# Reading an antibody interface with a DUF739 family protein

A helical glutamine, met by two antibody loops at once, marks the site studied here on a DUF739 family protein from Dialister invisus. The binder is an antibody Fv, with heavy (VH) and light (VL) variable domains. All structures and binding effects are computed, not measured.

Target: MVNLKKLNQSIIQSGVKKEYIAKELGITSQALYNKLKGKVEFKVSEVYNISKILRLTQEDITSIFFTQNVEFKSTKKVR

Starting design: VH: QVQLQESGAELVRPGASVKLSCKASGYTDPNSAMNWVKQRPGQGLEWIGNINPNTGSTNYNQKFKDKATLTVDKSSNTAYIQLSSPTSEDSAVYYCTRYHNGVLYWGQGTTLTVSA VL: DIQLTQSPALMSASPGEKVTMTCSASSSLIIVYWYQQKPRSSPKPWIYLTDDLASGVPARFSGSGSGTSYSLTISSMEAEDAATYYCQQAEDDHRTFGGGTKLELK

Folding the sequences together gives this model.
């Protein structure tokens, strides 16, 4: 399950342009937008690459992409 | 624990370029961007742009693209904003801001006065 | 650019009153930030991630909202809450602040 609030915060905090993220992920800017709004899931390769682009720590990756905001057994429904 | 220390107030004549500084300390993410925000007397907040202090990469509000130049000195953890050809419209408080653990921290602000 | 419209621009409240101010966005957002500013002071982080209180913010404050509509609520007004409150979005490359709501003690 992706914590979209934390993901968007990490992008905002870094100042990295969403256009650049989309280019590096090999997707359109509209496709990235849909993923950031939770309309479309991120692929595993996209999780890896966006984590590198944003220079996320392992703690950040866990809290964003493997969130524990809800009971662990219920988080997979929203990915 | 995190701090943003801005340079002191400036009084300049129109057209005399000015450079304001913001020294950061206590930040643990070298890629957390330094932002600059303008507030004219009695008015709201305007985002000018930001700079990644690690890479030097910048984003500008289009309104300020020809007015402001953002730079960083990585070795001193200091970000700068240079204002070209100042006019009375540039008289304002300039804040530097930076995210730390999801929260945006603000410097104390630098007052720039452009005399007529 | 995503525009933020704050309402009302100016309001007053007596001690103990519930206060609600709004921030409307021209496009759907995921998160909104709120800042408190008193005269002659820099803005202070107040609410981040729409509904998380910044350190030191009294529990009488809360944030809520989704999509294009967000709000800041004070459950019971206190004199120290008189200030100007700004909302902010940063989801597009162009950061945008609302025009502010000035809250006065009645």
């Amino acid at each position: 399950m992706v914590n979209l609030k934390k993901l968007n915060q990490s992008i905002i905090q870094s100042g990295v342009k969403k256009e650049y993220i989309a280019k590096e992920l090999g997707i359109t800017s509209q496709a990235l937008y849909n993923k950031l709004k939770g309309k479309v899931e991120f692929k595993v390769s996209e999780v890896y690459n966006i984590s590198k682009i944003l220079r996320l720590t392992q703690e950040d990756i866990t809290s964003i992409f493997f969130t524990q905001n809800v009971e662990f057994k219920s988080t997979k429904k929203v990915r | 624990q995190v701090q943003l220390q801005e340079s002191g107030a400036e009084l300049v004549r129109p057209g005399a370029s000015v450079k304001l500084s913001c020294k950061a300390s206590g930040y643990t993410d070298p890629n957390s961007a330094m932002n600059w925000v303008k507030q004219r007397p009695g008015q709201g907040l305007e985002w000018i742009g930001n700079i990644n202090p690690n890479t030097g990469s910048t984003n500008y509000n289009q309104k300020f693209k020809d007015k402001a130049t953002l730079t960083v000195d990585k070795s001193s953890n200091t970000a700068y904003i240079q204002l070209s050809s100042p006019t009375s419209e540039d008289s304002a408080v300039y804040y530097c801001t930076r995210y730390h653990n999801g929260v945006l921290y603000w410097g104390q602000g630098t007052t720039l006065t452009v005399s007529a | 650019d995503i525009q933020l419209t704050q309402s009302p621009a100016l309001m007053s409240a007596s001690p103990g009153e519930k206060v609600t101010m709004t921030c409307s966005a021209s496009s759907s957002l995921i998160i909104v930030y709120w800042y408190q500013q008193k005269p002659r002071s820099s803005p202070k982080p107040w609410i981040y991630l729409t509904d998380d209180l910044a350190s030191g913010v009294p529990a009488r404050f809360s944030g809520s909202g989704s999509g294009t509509s967000y709000s800041l609520t004070i459950s019971s007004m206190e004199a120290e809450d008189a200030a100007t409150y700004y909302c902010q979005q940063a989801e597009d490359d162009h950061r945008t602040f609302g025009g502010g709501t000035k809250l006065e003690l009645k």

Numbering is sequential along each chain, and binder residues carry VH or VL. The glutamine is target Q13, which initially hydrogen-bonds with VH D29 and the backbones of VH A33 and VH G102. Each mutant is made from, and compared with, the best design so far.

## VL D93Q

VL D93 rests against target K17. Does glutamine here do anything to predicted binding?

Result: Yes, it weakens it, so the starting design stays. Glutamine hydrogen-bonds to the backbone of target I11 and V16, but VH D29 loses its bond to target Q13. Removing a negative charge beside a lysine may outweigh the new bonds.

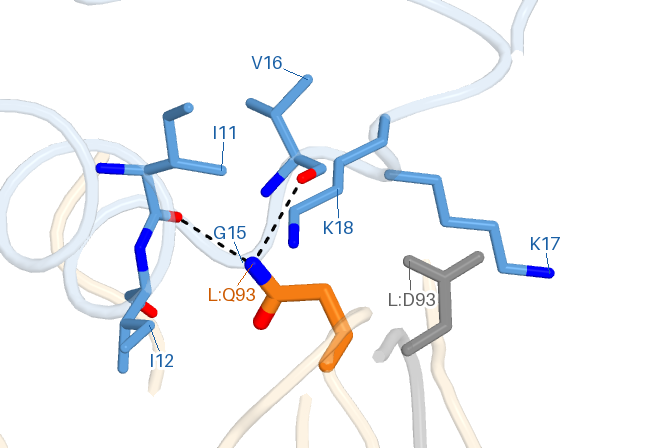
VL D93Q, with the old side chain gray, the new one orange, and target residues including I11, V16 and K17 blue. Here and below, any dashes link polar atoms that lie close in one sampled model; the description keeps to bonds found in a majority of the models.

## VL A90S

Consider VL A90S, where the alanine touches target I12. Does it raise, lower or preserve predicted binding?

Result: It lowers it sharply and is discarded. Serine still touches target I12, but VH N59 loses its bond to the backbone of target G15. A hydroxyl is probably costly to bury against a nonpolar side chain.

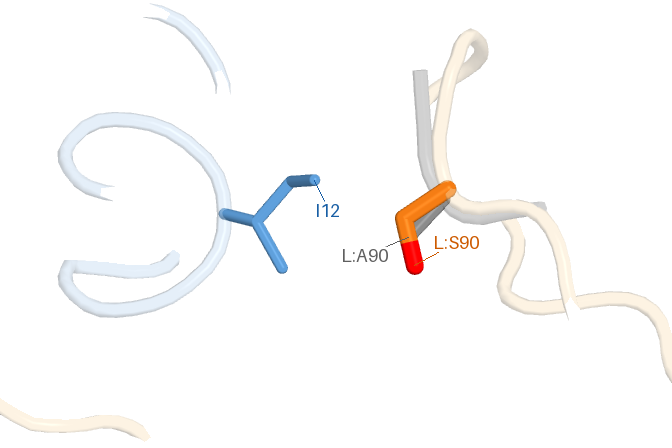
VL A90S beside target I12.

## VL S28R and VL I31N

The backbone of VL S28 hydrogen-bonds to target K37, and VL I31 lies against target K5. Are these substitutions likely to reinforce the interaction?

Result: No, it is predicted to stay much as it is, and neither is kept. Arginine hydrogen-bonds to target Q30 and meets target Y33, while asparagine only grazes target N8. VL D52 gains a salt bridge to target K5, but contacts with target Q9 and Q13 are lost, so gains and losses may cancel.

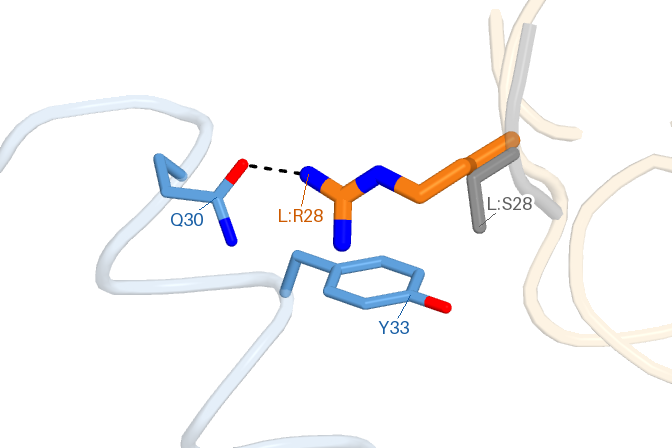
VL S28R near target Q30 and Y33, with the old binder overlaid on the new pose.

## VL L49W and VL D92K

VL L49 contacts target K5 and Q9, its backbone hydrogen-bonding to that lysine, while VL D92 brushes target K18. How would the pair change the interaction?

Result: It is predicted to weaken it and is dropped. Tryptophan keeps the packing but loses the hydrogen bond, and the new lysine sits near target K18, where like charges may repel. Either substitution could be responsible.

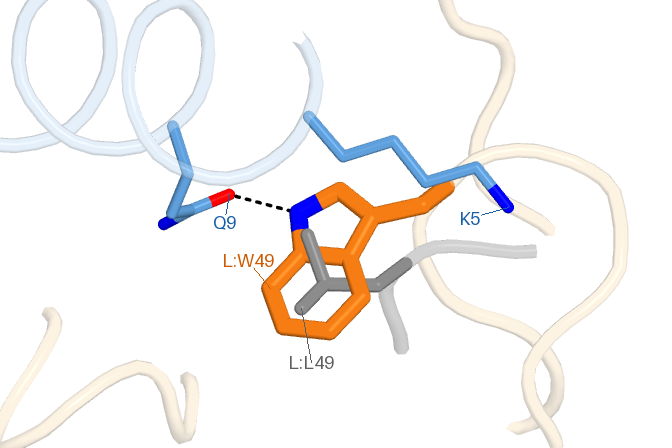
VL L49W with target K5 and Q9.

## VL D93S

A colleague thinks that replacing VL D93, which leans on target K17, with serine gives poorer binding. Do the predictions agree?

Result: Yes, and aspartate stays. Serine hardly reaches target K17, and hydrogen bonds to target Q9 and Q13 disappear elsewhere. Two uncharged replacements of different sizes have now fared worse, suggesting that the charge matters.

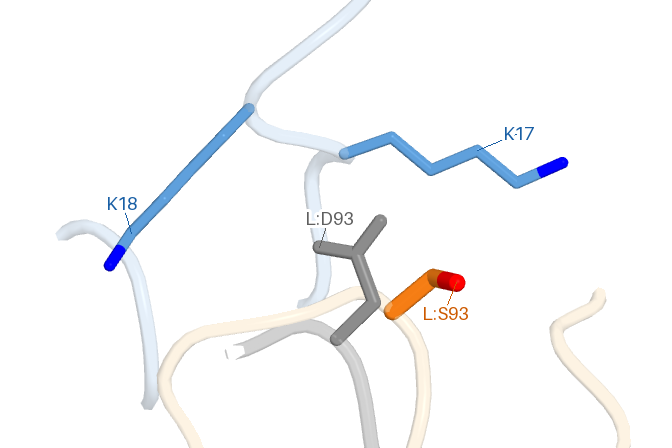
VL D93S with target K17 and K18.

## VL I30V and VL A90L

VL I30 touches target K37, and VL A90 touches target I12. Do these substitutions affect predicted binding at all?

Result: Yes, they weaken it, and neither is retained. Both contacts survive and valine adds target N8, but VL Y33 and VH D29 lose their bonds to target Q9 and Q13, respectively. The bulkier leucine may shift the interface, though its effect is not isolated.

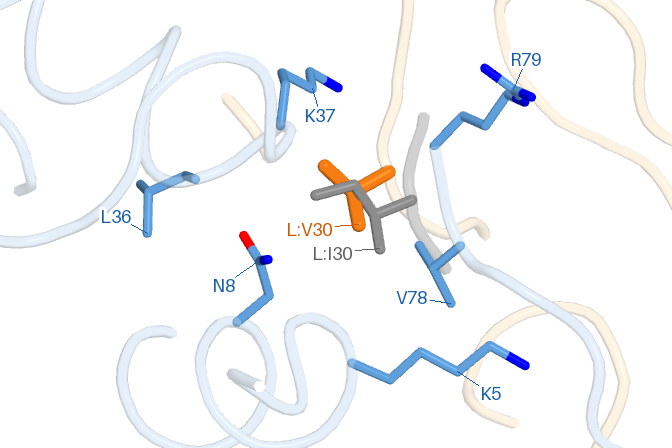
VL I30V amid target K5, N8, L36 and K37.

## VH N54S

Consider VH N54S, at a position that just brushes target R55. Does it raise, lower or preserve predicted binding?

Result: It roughly preserves it, and the starting design remains in place. Serine makes equally slight contact, so exchanging small polar residues probably changes little.

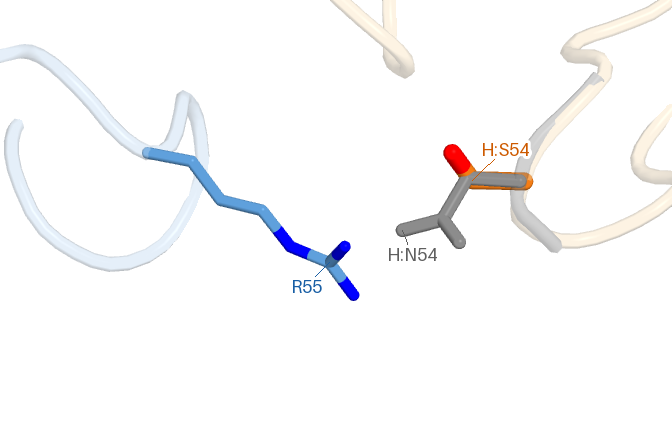
VH N54S near target R55.

## VH N54L and VH H100N

VH N54 grazes target R55, and VH H100 has no lasting target contact. Is this pair likely to reinforce the interaction?

Result: Yes, predicted binding strengthens, and this mutant becomes the best design so far. Leucine settles against target R55, the new asparagine brushes target Q13, and VH N31 gains a hydrogen bond to the backbone of target L54. Leucine plausibly suits the hydrocarbon stretch of arginine, but neither substitution can be credited alone.

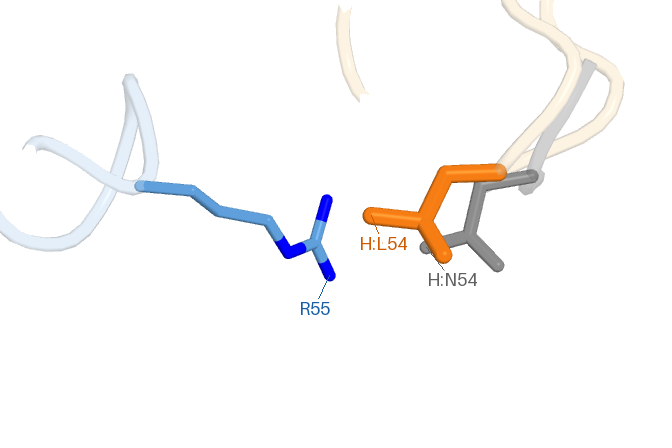
VH N54L near target R55.

## VH A33Q

VH A33 shares a backbone-to-backbone hydrogen bond with target Q13. How would glutamine change the interaction?

Result: It is predicted to weaken it greatly, so alanine stays. Glutamine bonds to the backbone of target G15 instead, while VH D29 and VH N31 lose contacts with target Q13, L54 and R55. The longer side chain probably prevents a close backbone approach.

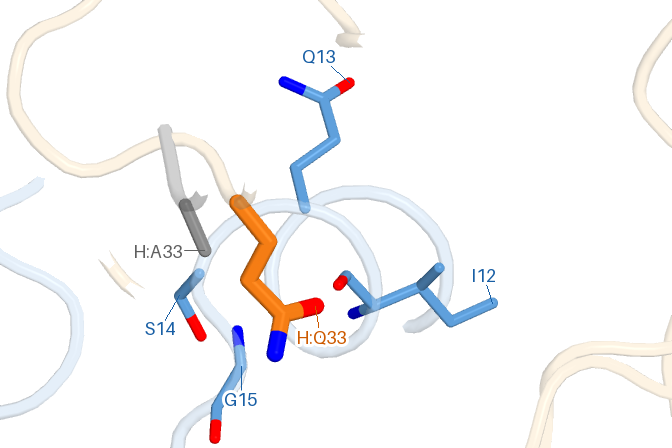
VH A33Q with target I12, Q13, S14 and G15.

## VL H94P

VL H94 makes no persistent contact with the target. Does proline here do anything to predicted binding?

Result: Yes, it strengthens it, and the substitution joins the best design so far. Proline makes no steady contact either, but VL R95 now nestles against target I12, and VL I30 against target L4. By restricting the backbone, proline may hold its loop in a favorable shape.

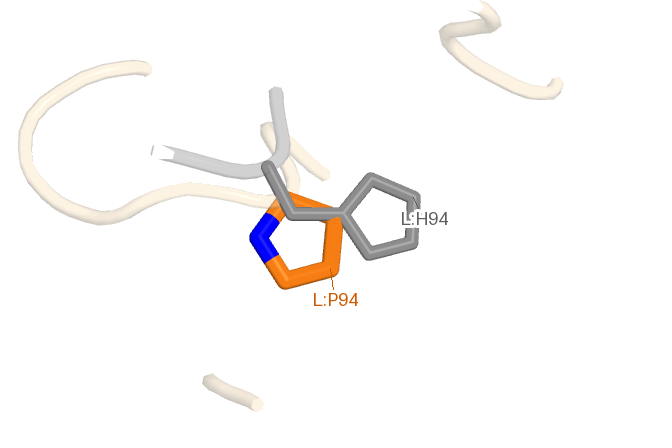
VL H94P, with no target residue close enough to draw.

## VL I31L

Consider VL I31L, where isoleucine now touches target K5, N8 and Q9. Does it raise, lower or preserve predicted binding?

Result: It lowers it, so isoleucine stays. Leucine retains only target K5. Since the two residues are isomers, the position of the branch probably governs the fit.

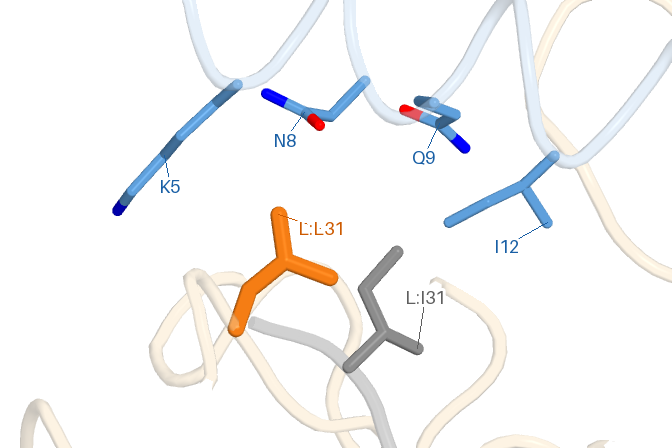
VL I31L with target K5, N8, Q9 and I12.

## VH N31L and VL R95M

VH N31 bonds to the backbone of target L54 and touches target R55. VL R95 lies against target I12 and bonds to its backbone. Are these substitutions likely to reinforce the interaction?

Result: No, they are predicted to undermine it severely and are discarded. Leucine keeps only the contact with target R55, and methionine has no steady partner. Neither side chain can donate a hydrogen bond, a likely cause, though their shares are unknown.

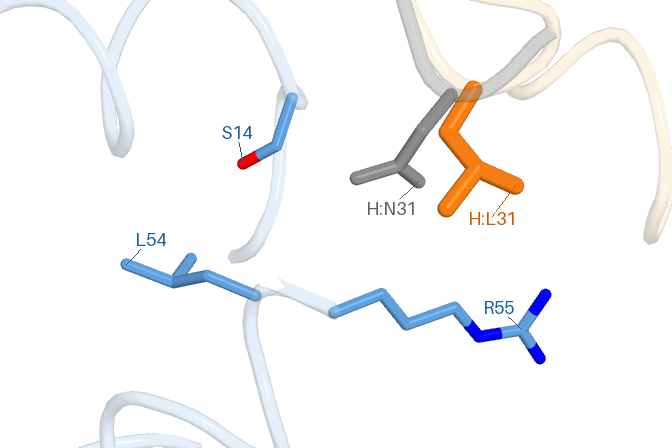
VH N31L with target S14, L54 and R55.

## VH S57G

VH S57 only skims target K17. How would glycine change the interaction?

Result: Little change is predicted, and serine stays. Glycine has no steady target contact, suggesting that the original touch contributes little.

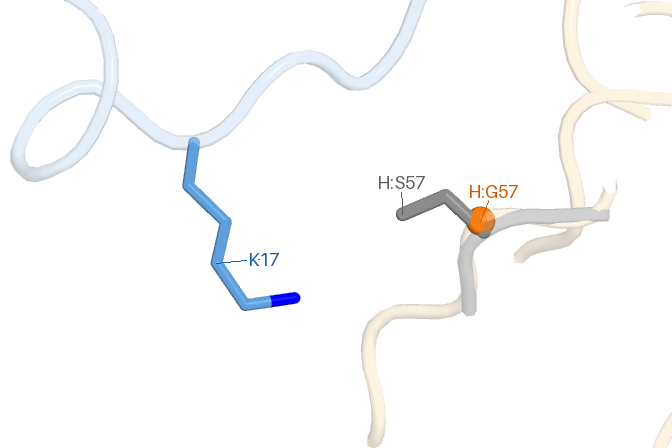
VH S57G near target K17.

## VL L29M and VL Y33L

VL L29 grazes target K37, and VL Y33 hydrogen-bonds to target Q9. Does this mutant bind more poorly, as a colleague suspects?

Result: Yes, by prediction, and it is set aside. Methionine still grazes target K37, but the new leucine has no steady contact, and VH contacts with target Q13 and K17 are lost. Losing the tyrosine's hydroxyl is a plausible cause, though it is not tested alone.

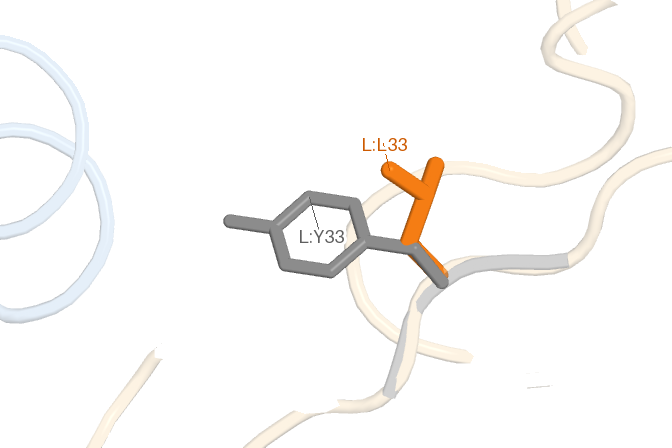
VL Y33L, with the old binder overlaid on the new pose and no target residue close enough to draw.

## VH S32A and VL I30V

VH S32 touches target Q13, while VL I30 meets target L4, K5 and K37. Does trimming both do anything to predicted binding?

Result: Not really, and the pair is not adopted. Both smaller residues keep those contacts. This tolerance hints that VL A90L was the costlier half of the earlier mutant containing VL I30V.

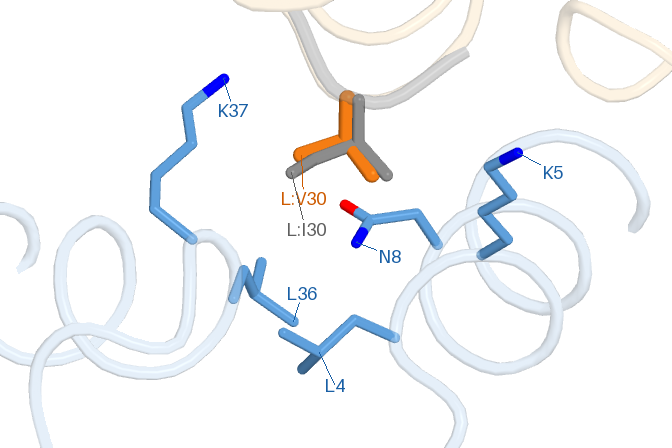
VL I30V with target residues including L4, K5 and K37.

## VH S32Q and VL I31S

Consider replacing both VH S32, which touches target Q13, and VL I31, which spans target K5, N8 and Q9. Does this raise, lower or preserve predicted binding?

Result: It lowers it greatly, and neither is kept. Glutamine scarcely meets target Q13, serine only brushes target K5, and hydrogen bonds to target Q13 and K17 vanish elsewhere. Crowding by glutamine and lost nonpolar packing may both contribute.

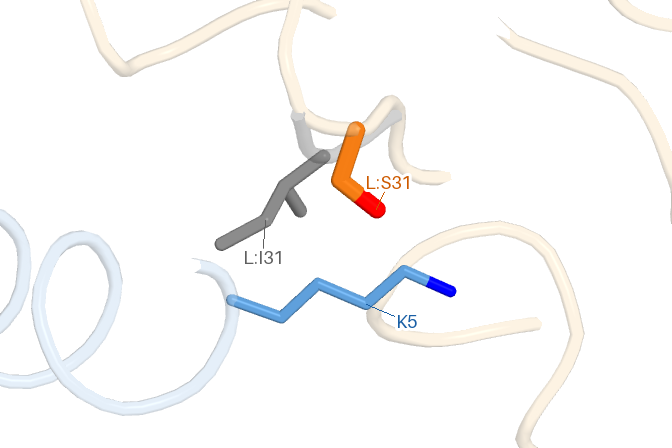
VL I31S near target K5, with the old binder overlaid on the new pose.

## VH G102Q

VH G102 now only lightly touches target Q9 and Q13. Is glutamine likely to reinforce the interaction?

Result: No, predicted binding is about the same, and glycine stays. Glutamine lies against target Q9 and its backbone bonds to target Q13, but VH D29 and VH S32 lose their hold on that residue. The exchange appears roughly even.

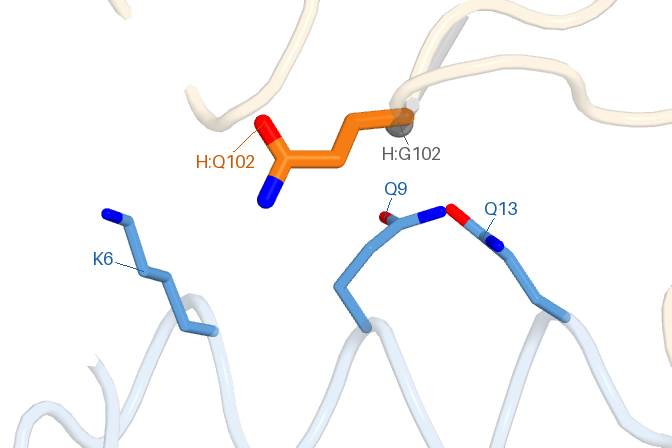
VH G102Q with target K6, Q9 and Q13.

## The design and its target

The best design overall carries VH N54L, VH H100N and VL H94P. It is predicted to bind far better than the start, and its interface is modelled with confidence.

Final design: VH: QVQLQESGAELVRPGASVKLSCKASGYTDPNSAMNWVKQRPGQGLEWIGNINPLTGSTNYNQKFKDKATLTVDKSSNTAYIQLSSPTSEDSAVYYCTRYNNGVLYWGQGTTLTVSA VL: DIQLTQSPALMSASPGEKVTMTCSASSSLIIVYWYQQKPRSSPKPWIYLTDDLASGVPARFSGSGSGTSYSLTISSMEAEDAATYYCQQAEDDPRTFGGGTKLELK

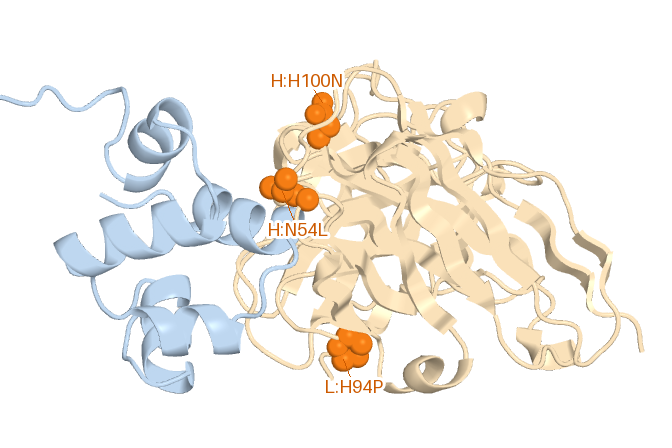
The final complex, with the target pale blue, the binder pale orange, and side chains that differ from the start as orange spheres.

The predictions favor a close fit around target Q9, I12 and Q13, against which VH Y99 rests. That means small residues at VH 32, VH 33 and VL 90, the last also nonpolar, and isoleucine at VL 31. Hydrogen-bonding side chains at VH D29, VH N31, VH N59, VL Y33 and VL R95 surround this core.

The target's lysines appear to favor acidic partners: VL D51, VL E91 and VL D92 form salt bridges with target K5, K37 and K18, respectively, and aspartate is preferred at VL 93, near target K17. Proline at VL 94 is also favored, as is leucine at VH 54 together with asparagine at VH 100.

The predictions argue against crowding the small positions, removing those loop charges that were tested, or replacing hydrogen-bonding side chains with nonpolar ones. New contacts offer little when they displace existing ones.